Refining a minibinder against a bacterial transferase

The target is a 4'-phosphopantetheinyl transferase family protein from Desulfovibrio, possibly just one domain of it. Its binding site is a largely hydrophobic stretch of beta strands bordered by loops.

Target sequence: MHRLPSGRPWLEGFSVSFSYSEQAAFCLLAGPGTSPGVDAEALTSPAPPASAFSPRELSSCLSPAARQRECLRRWTIKEAVFKAAGTGCDRPPRLLDSGHNGQRTGDLMLDAARYRWRMLPCPSHWLCVAVRG

The starting binder has 89 residues: MPLVILVVKLDGDPRDTYIPPADERAIERAIERMMREMRRRGVPDGAYLNVVVYKLYDGGGELEYAISAIPVSREEFERLKREVERARQ

Predicted complex (target, then binder):
Amino acid sequence: MHRLPSGRPWLEGFSVSFSYSEQAAFCLLAGPGTSPGVDAEALTSPAPPASAFSPRELSSCLSPAARQRECLRRWTIKEAVFKAAGTGCDRPPRLLDSGHNGQRTGDLMLDAARYRWRMLPCPSHWLCVAVRG
Amino acid sequence: MPLVILVVKLDGDPRDTYIPPADERAIERAIERMMREMRRRGVPDGAYLNVVVYKLYDGGGELEYAISAIPVSREEFERLKREVERARQ
């Protein structure tokens, strides 16, 4: 893999995004001119603070353990989209609509741009990929 | 879209996996970078590694691949190998 003088990675004409947990690695390769983002969160990770979510996202109909897992899943979506949006995005995470409970694919609008996201099957992690478009 | 499971040891040889010919080099380079970083983070040499490449988009002019590399036990690695072999049959 080569790096541009700015330190930004590129790979054989693909845009790339990486995510690392404690001992696992993840990569999204996307076509040139796209803005990719990938995020993976180990299922054992602490849930983000409640302030990262809207009241609708914090539905109380789930058991405490299920709510923690669902919040972590939603956080993974927000992080993947933030990475796809790139530097300069400072919107509060609670304003990013991560959709319905258990939703596996969706769209998210951020700063007048549409980001498509999807959850991928992955042992021991929530894994989300996102691209602008 | 085919699910391709790359079955490699942590020593980083994904040769036993399906990789589309046009993107083979890009995928190999991504795996090399991921494995180098995992070794830097302290994943032991010789650990069994489940490497999965998803082909996500192939219409509309953009190709997308999501790649994961996750350490697994020997038992889990053998289970994943059997699952891949059944799916190919």

All structures and binding outcomes here are computed predictions, not measurements.

At the start, the binder's third strand pairs with the target's backbone at A25, C27 and L29. Its first helix lies across the target's F14, F18 and Y20, and its Y54 meets the target's L120 and P121. Each round changes the running best, initially this design.

Round 1 makes M38I and Y65H, which render the binder far less sticky in the model. Helix residue M38 touches the target's Q23, A24 and A25, while strand residue Y65 rests on the target's L29. Isoleucine branches near the backbone and histidine is smaller and more polar than tyrosine, so either may fit poorly. No reliable pose emerges.

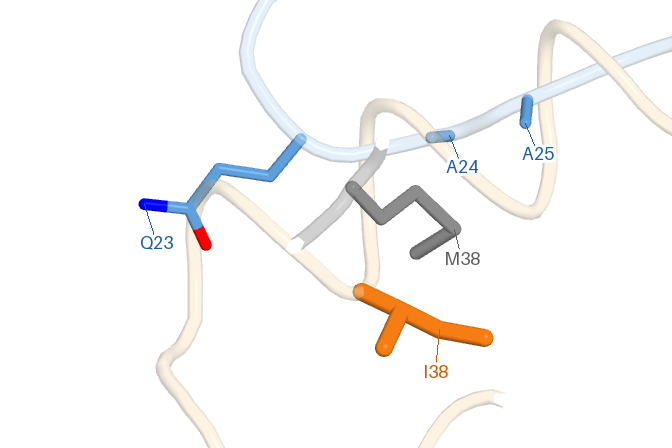
M38I overlaid on the earlier pose near Q23, A24 and A25, with the old side chain gray, the new one orange and target residues blue. Only one of the repeated predictions is pictured each time, with dashes for its possible hydrogen bonds; a bond that most other predictions lack is treated as absent in the text.

In round 2, modeling suggests that upon L63F and S68K the binder loses affinity. The pose shifts. Loop residue 63, formerly grazing the target's L29 to G31, now lies against L120 and P121, but strand position 68 loses the target's F26. A long, charged lysine may suit that aromatic neighbor less than serine does.

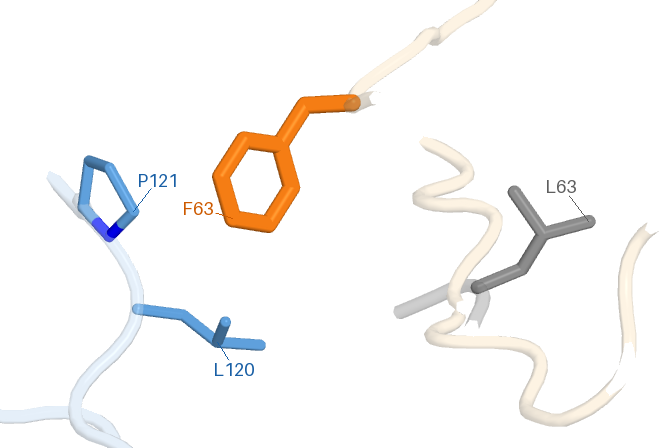
L63F in the new pose, old binder overlaid, beside target L120 and P121.

Round 3 tries A26K with I67L, and the running best is by far the better predicted binder of the two. The binder's A26 sits against the target's E12 and F14, where lysine may be too bulky. I67 pairs with the target's C27, and leucine is less inclined to form strands. The variant finds no dependable placement.

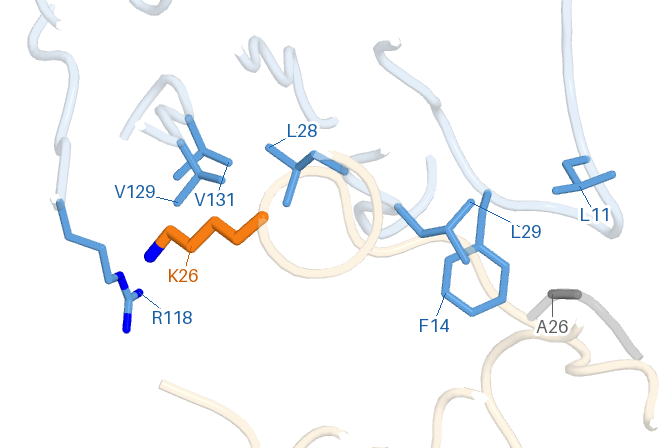
A26K overlaid on the earlier pose near target L11, F14 and L29.

Round 4 evaluates R33Y and R41Y, which badly hurt predicted binding. These helix arginines lie on the target's M1 and F18, and on Y20, respectively. Two flexible, charged side chains become rigid rings, and without a credible pose neither can be singled out.

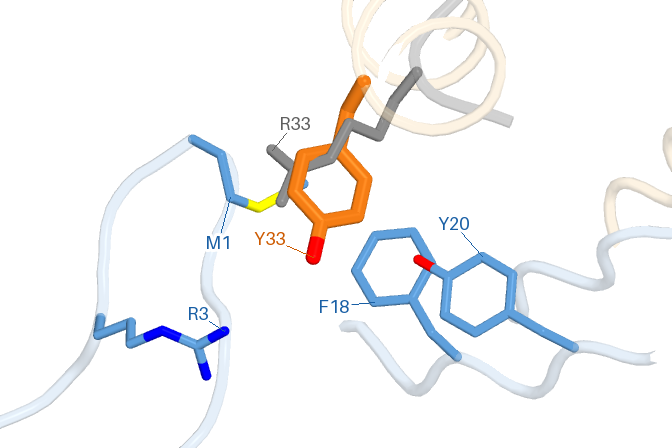
R33Y with target M1, F18 and Y20.

In round 5, E62Q and S68D leave the modeled binder much less sticky. Loop residue E62 touches the target's T34. Position 68 again takes a charge beside the target's F26, and aspartate also favors strands poorly, which may explain why the model cannot settle the complex.

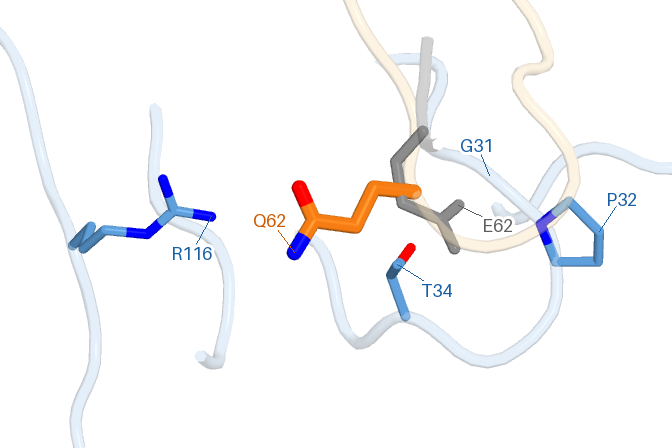
E62Q overlaid on the earlier pose near target P32 and T34.

With M38I and E62Q in round 6, predicted affinity falls steeply. No trustworthy pose remains. Glutamine is close to glutamate in shape, so suspicion leans toward losing methionine's flexible reach to the target's A24 and A25, though both changes have already appeared in losing pairs.

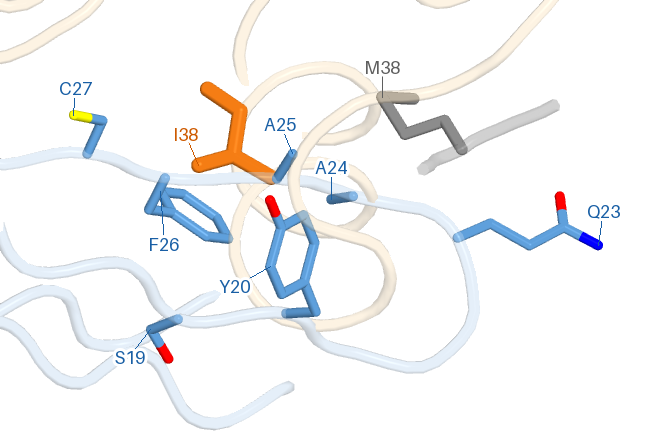
M38I overlaid on the earlier pose near target Q23, A24 and A25.

Round 7 compares V43E plus Y57L with the running best, and the prediction strongly favors the running best. Both are loop positions: V43 only brushes the target's Q23, and Y57 has no consistent contact. These contacts do not explain why the variant cannot be placed.

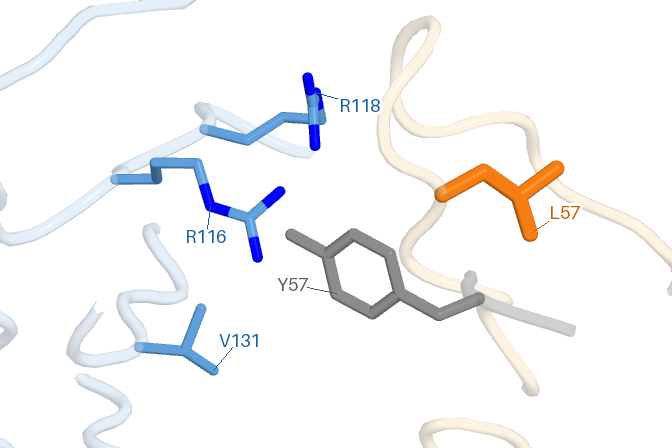
Y57L with target R116, R118 and V131.

Round 8 tests A26S and I67L, which sharply weaken computed binding. Serine adds only a hydroxyl beside the target's F14, yet the pose is again unresolved. The shared I67L, on the strand that pairs with the target, could account for both this result and round 3.

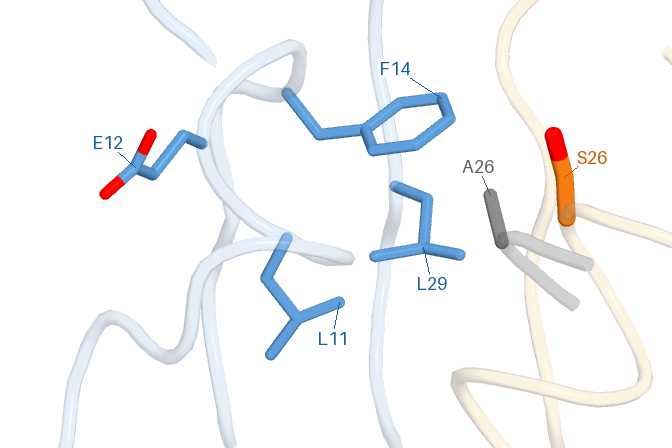
A26S with target L11, E12 and F14.

In round 9, M34W and L56E make the binder far less sticky in the prediction. Helix residue M34 nestles among the target's F18, A25, F26 and C27, where tryptophan needs more room. L56, in the second strand, skims the target's L28, L120 and V129, an oily setting for a charge. No convincing pose shows which matters.

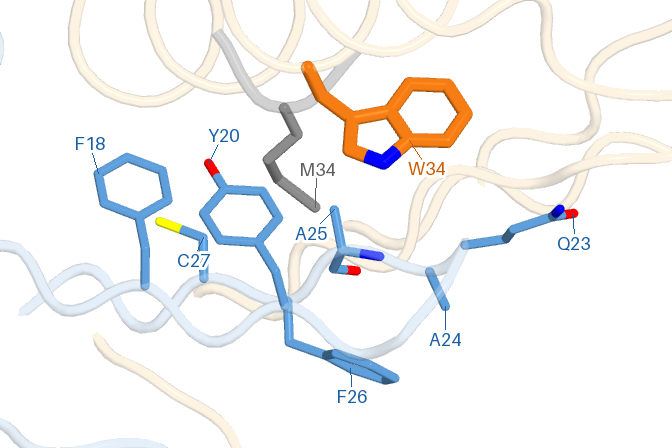
M34W overlaid on the earlier pose near target F18, A25, F26 and C27.

In round 10, modeling suggests that R41Q with E62A costs much of the affinity. Both shorten side chains that touch the target, at Y20 and T34 respectively. Arginine can lie flat on an aromatic ring, and losing that contact may contribute to the uncertain placement.

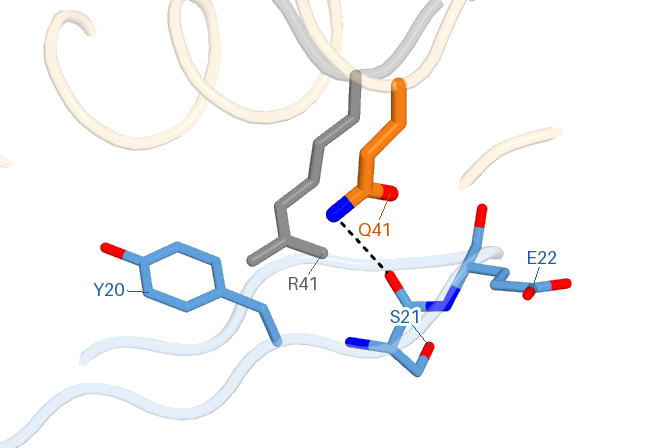
R41Q with target Y20, S21 and E22.

Round 11 offers R41E with Y65W, and the running best is expected to bind far better. The charge facing the target's Y20 is reversed, and the ring on its L29 grows. Either could be disruptive, and the model supplies no firm pose.

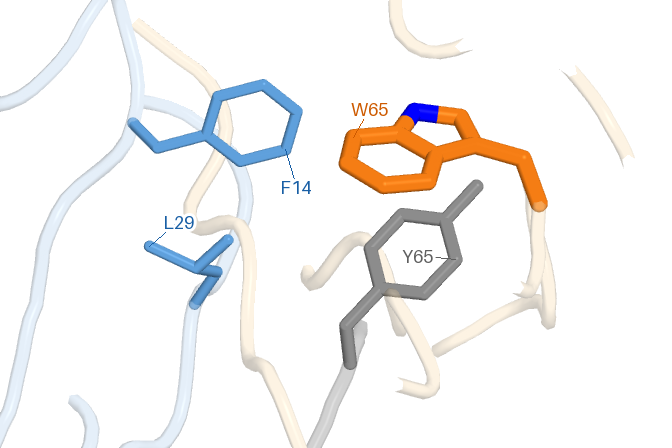
Y65W overlaid on the earlier pose near target F14 and L29.

Round 12 evaluates L56Q and Y65K, which greatly hurt modeled binding. The binder has no clear position on the target. A polar amide near the target's L28 and V129, and a charge on its L29, plausibly both undercut hydrophobic packing.

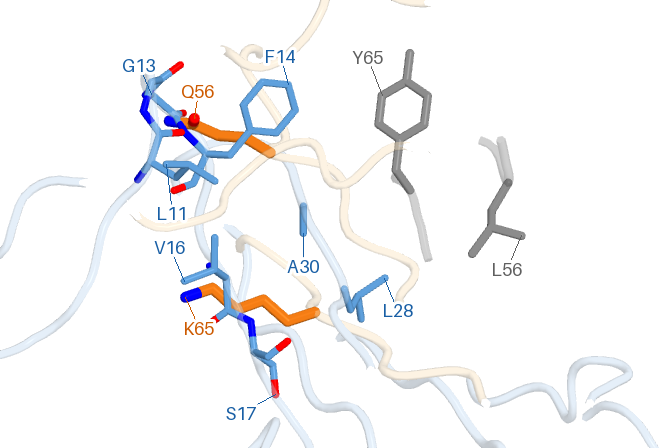
Y65K and L56Q overlaid on the earlier pose, with target F14, L28 and A30.

In round 13, R33W and V43S render the binder much less sticky by computation. Tryptophan could in principle cover the target's M1 and F18, as arginine does, but no reliable complex forms. V43 hardly meets the target, so if replacing it is the cause, it may act through the binder's own fold.

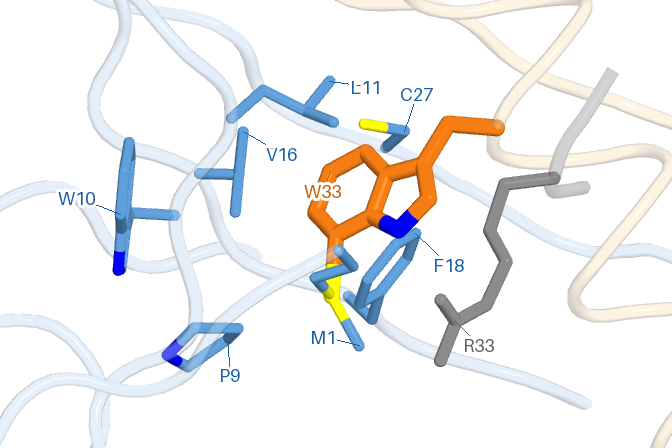
R33W with target M1, L11 and F18.

In round 14, modeling suggests that upon D58M and P71V the binder gains a great deal of affinity. Loop residue D58 has no stable contact, whereas methionine lies against the target's W117, R118, V129 and V131 and makes a backbone hydrogen bond to R116. At the end of the third strand, proline touches the target's Q23 and A24. Valine gives up A24 but, having the amide hydrogen that proline lacks, can extend the pairing, and its backbone bonds to that of Q23.

The binder's Y54 also reaches the target's L127, and its Y57 forms a backbone hydrogen bond to R118. Both changes plausibly help, and they are carried forward together as the new running best.

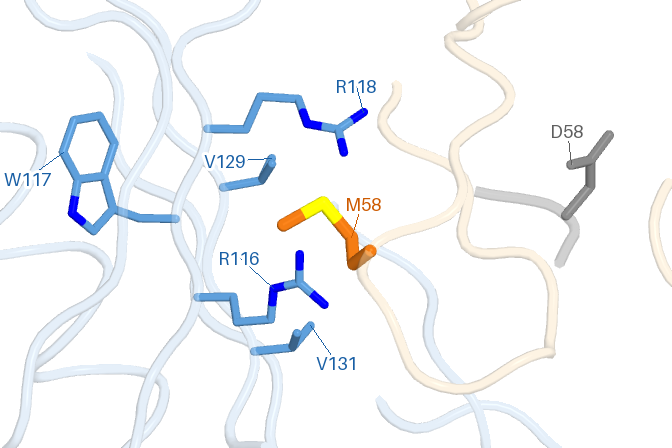
D58M in the new pose, old binder overlaid, with target R116, W117, R118, V129 and V131.

Round 15 sets R33M plus M34Q against this design, and neither is the better predicted binder. Methionine at 33 keeps the target's M1 and F18 and adds L11, while glutamine at 34 retains only A25. A hydrophobic gain may offset a loss. The running best stays.

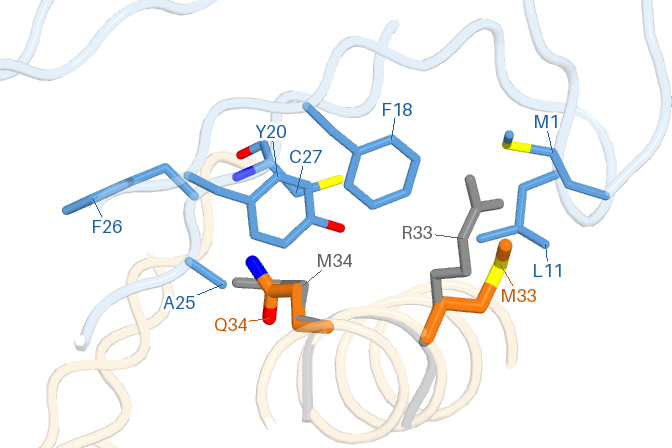
M34Q and R33M with target L11, F18, A25 and C27.

Round 16 tests M38I and Y65I, which severely hurt predicted binding. In the running best, M38 covers the target's A24 and A25, and Y65 spans F14 and L29. Isoleucine keeps both positions hydrophobic, yet no secure pose survives, suggesting that shape matters at one or both.

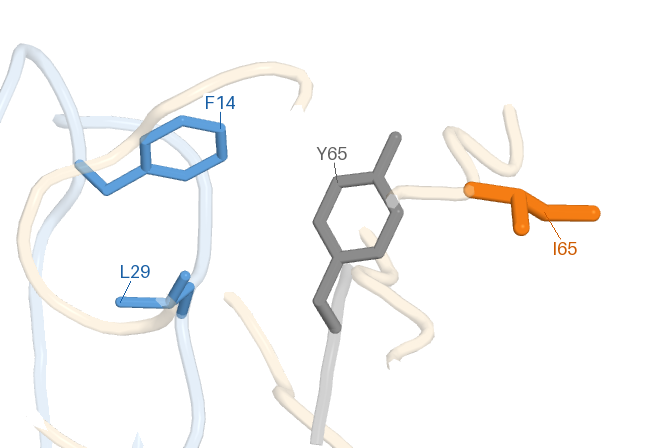
Y65I overlaid on the earlier pose near target F14 and L29.

In round 17, A26G and E64D make the modeled binder far less sticky. Glycine loses alanine's snug fit on the target's E12 and F14 and may loosen the helix, while the shorter strand residue 64 lets go of the target's A30. The pose moves. New contacts form, including a backbone bond from the binder's L6 to the target's C27, but the salt bridge from the binder's D11 to the target's R118 breaks, and the helix leaves the target's M1.

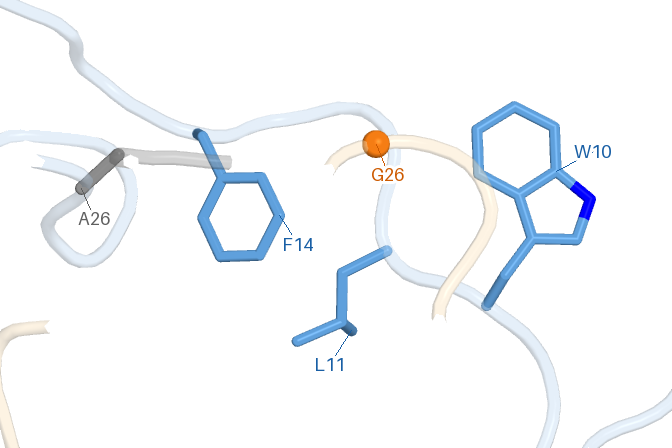
A26G in the new pose, old binder overlaid, with target W10, L11 and F14.

With M34W and I70M in round 18, the binder is predicted to lose affinity. Tryptophan keeps the same target partners as methionine, so it can be accommodated. Strand position 70 holds the target's A24 and P123 but loses F26, perhaps the costlier difference, even though the binder's M38 picks up Q23.

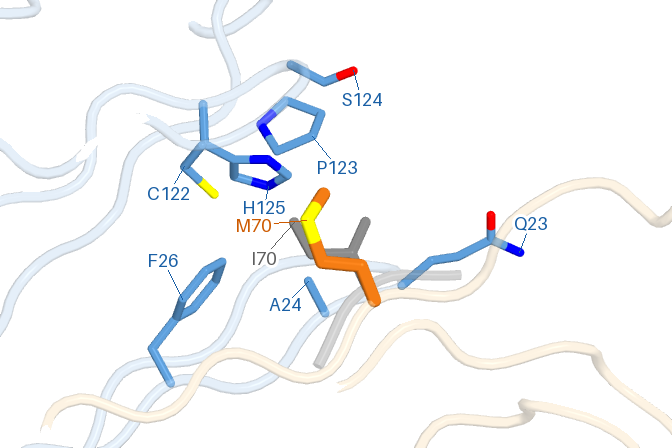
I70M with target A24, F26 and P123.

Round 19 tries T17N with R33W, and of the two designs the better predicted binder is the variant. Loop position 17 makes no lasting contact before or after. Tryptophan meets the target's M1 and F18 just as arginine does, perhaps with a broader hydrophobic face. The binder's L10 gains the target's R118 and its M58 gains A130, while its L56 leaves L120. Both changes are kept, though neither is isolated. R33W also appears in round 13, so its company evidently matters.

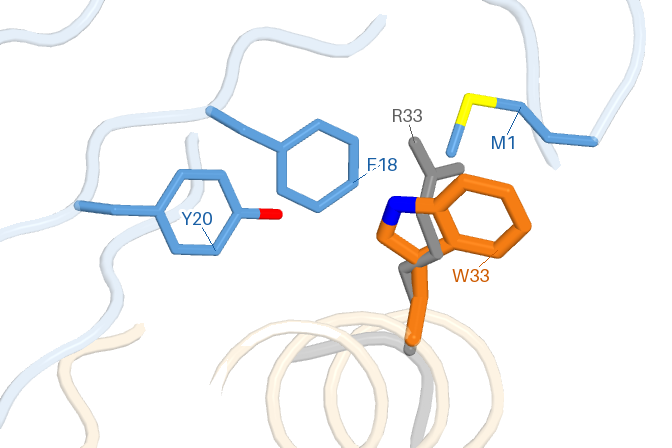
R33W with target M1, F18 and Y20.

The best design overall carries T17N, R33W, D58M and P71V, and is predicted to bind far better than the start: MPLVILVVKLDGDPRDNYIPPADERAIERAIEWMMREMRRRGVPDGAYLNVVVYKLYMGGGELEYAISAIVVSREEFERLKREVERARQ

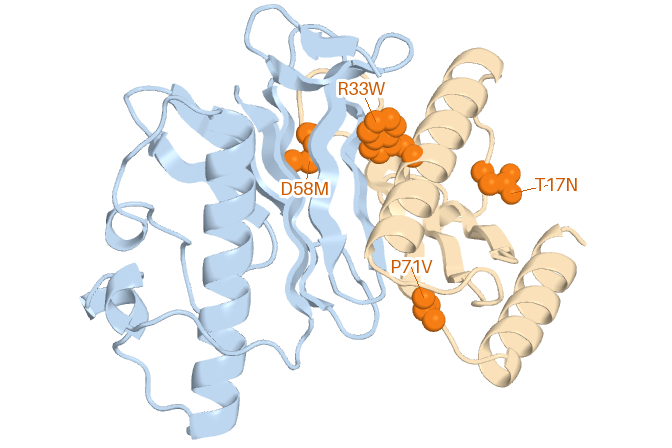
The final complex, target pale blue and binder pale orange, with side chains that differ from the start as orange spheres.

The predictions favor a binder whose strand pairs with the target's Q23, A25, C27 and L29, through V71, A69, I67 and Y65. Along it they favor tyrosine at 65, isoleucine at 67 and 70, a small uncharged residue at 68 beside the target's F26, and valine rather than proline at 71. A hydrophobic loop residue, M58, covers the target's patch around W117, V129 and V131, while the binder's Y54 holds the target's L120, P121 and L127.

On the helix, the favored set is a small alanine at 26 against the target's F14, a large hydrophobic residue at 33 on M1 and F18, flexible methionines at 34 and 38 over A25, and arginine at 41 on Y20. Salt bridges join the binder's D11 and R29 to the target's R118 and E12.

The models argue against charge at binder position 68, polar residues at 56, isoleucine at 38, and replacing A26, R41, Y65 or I67. Because every change comes paired with another, these are leanings rather than rules for single residues.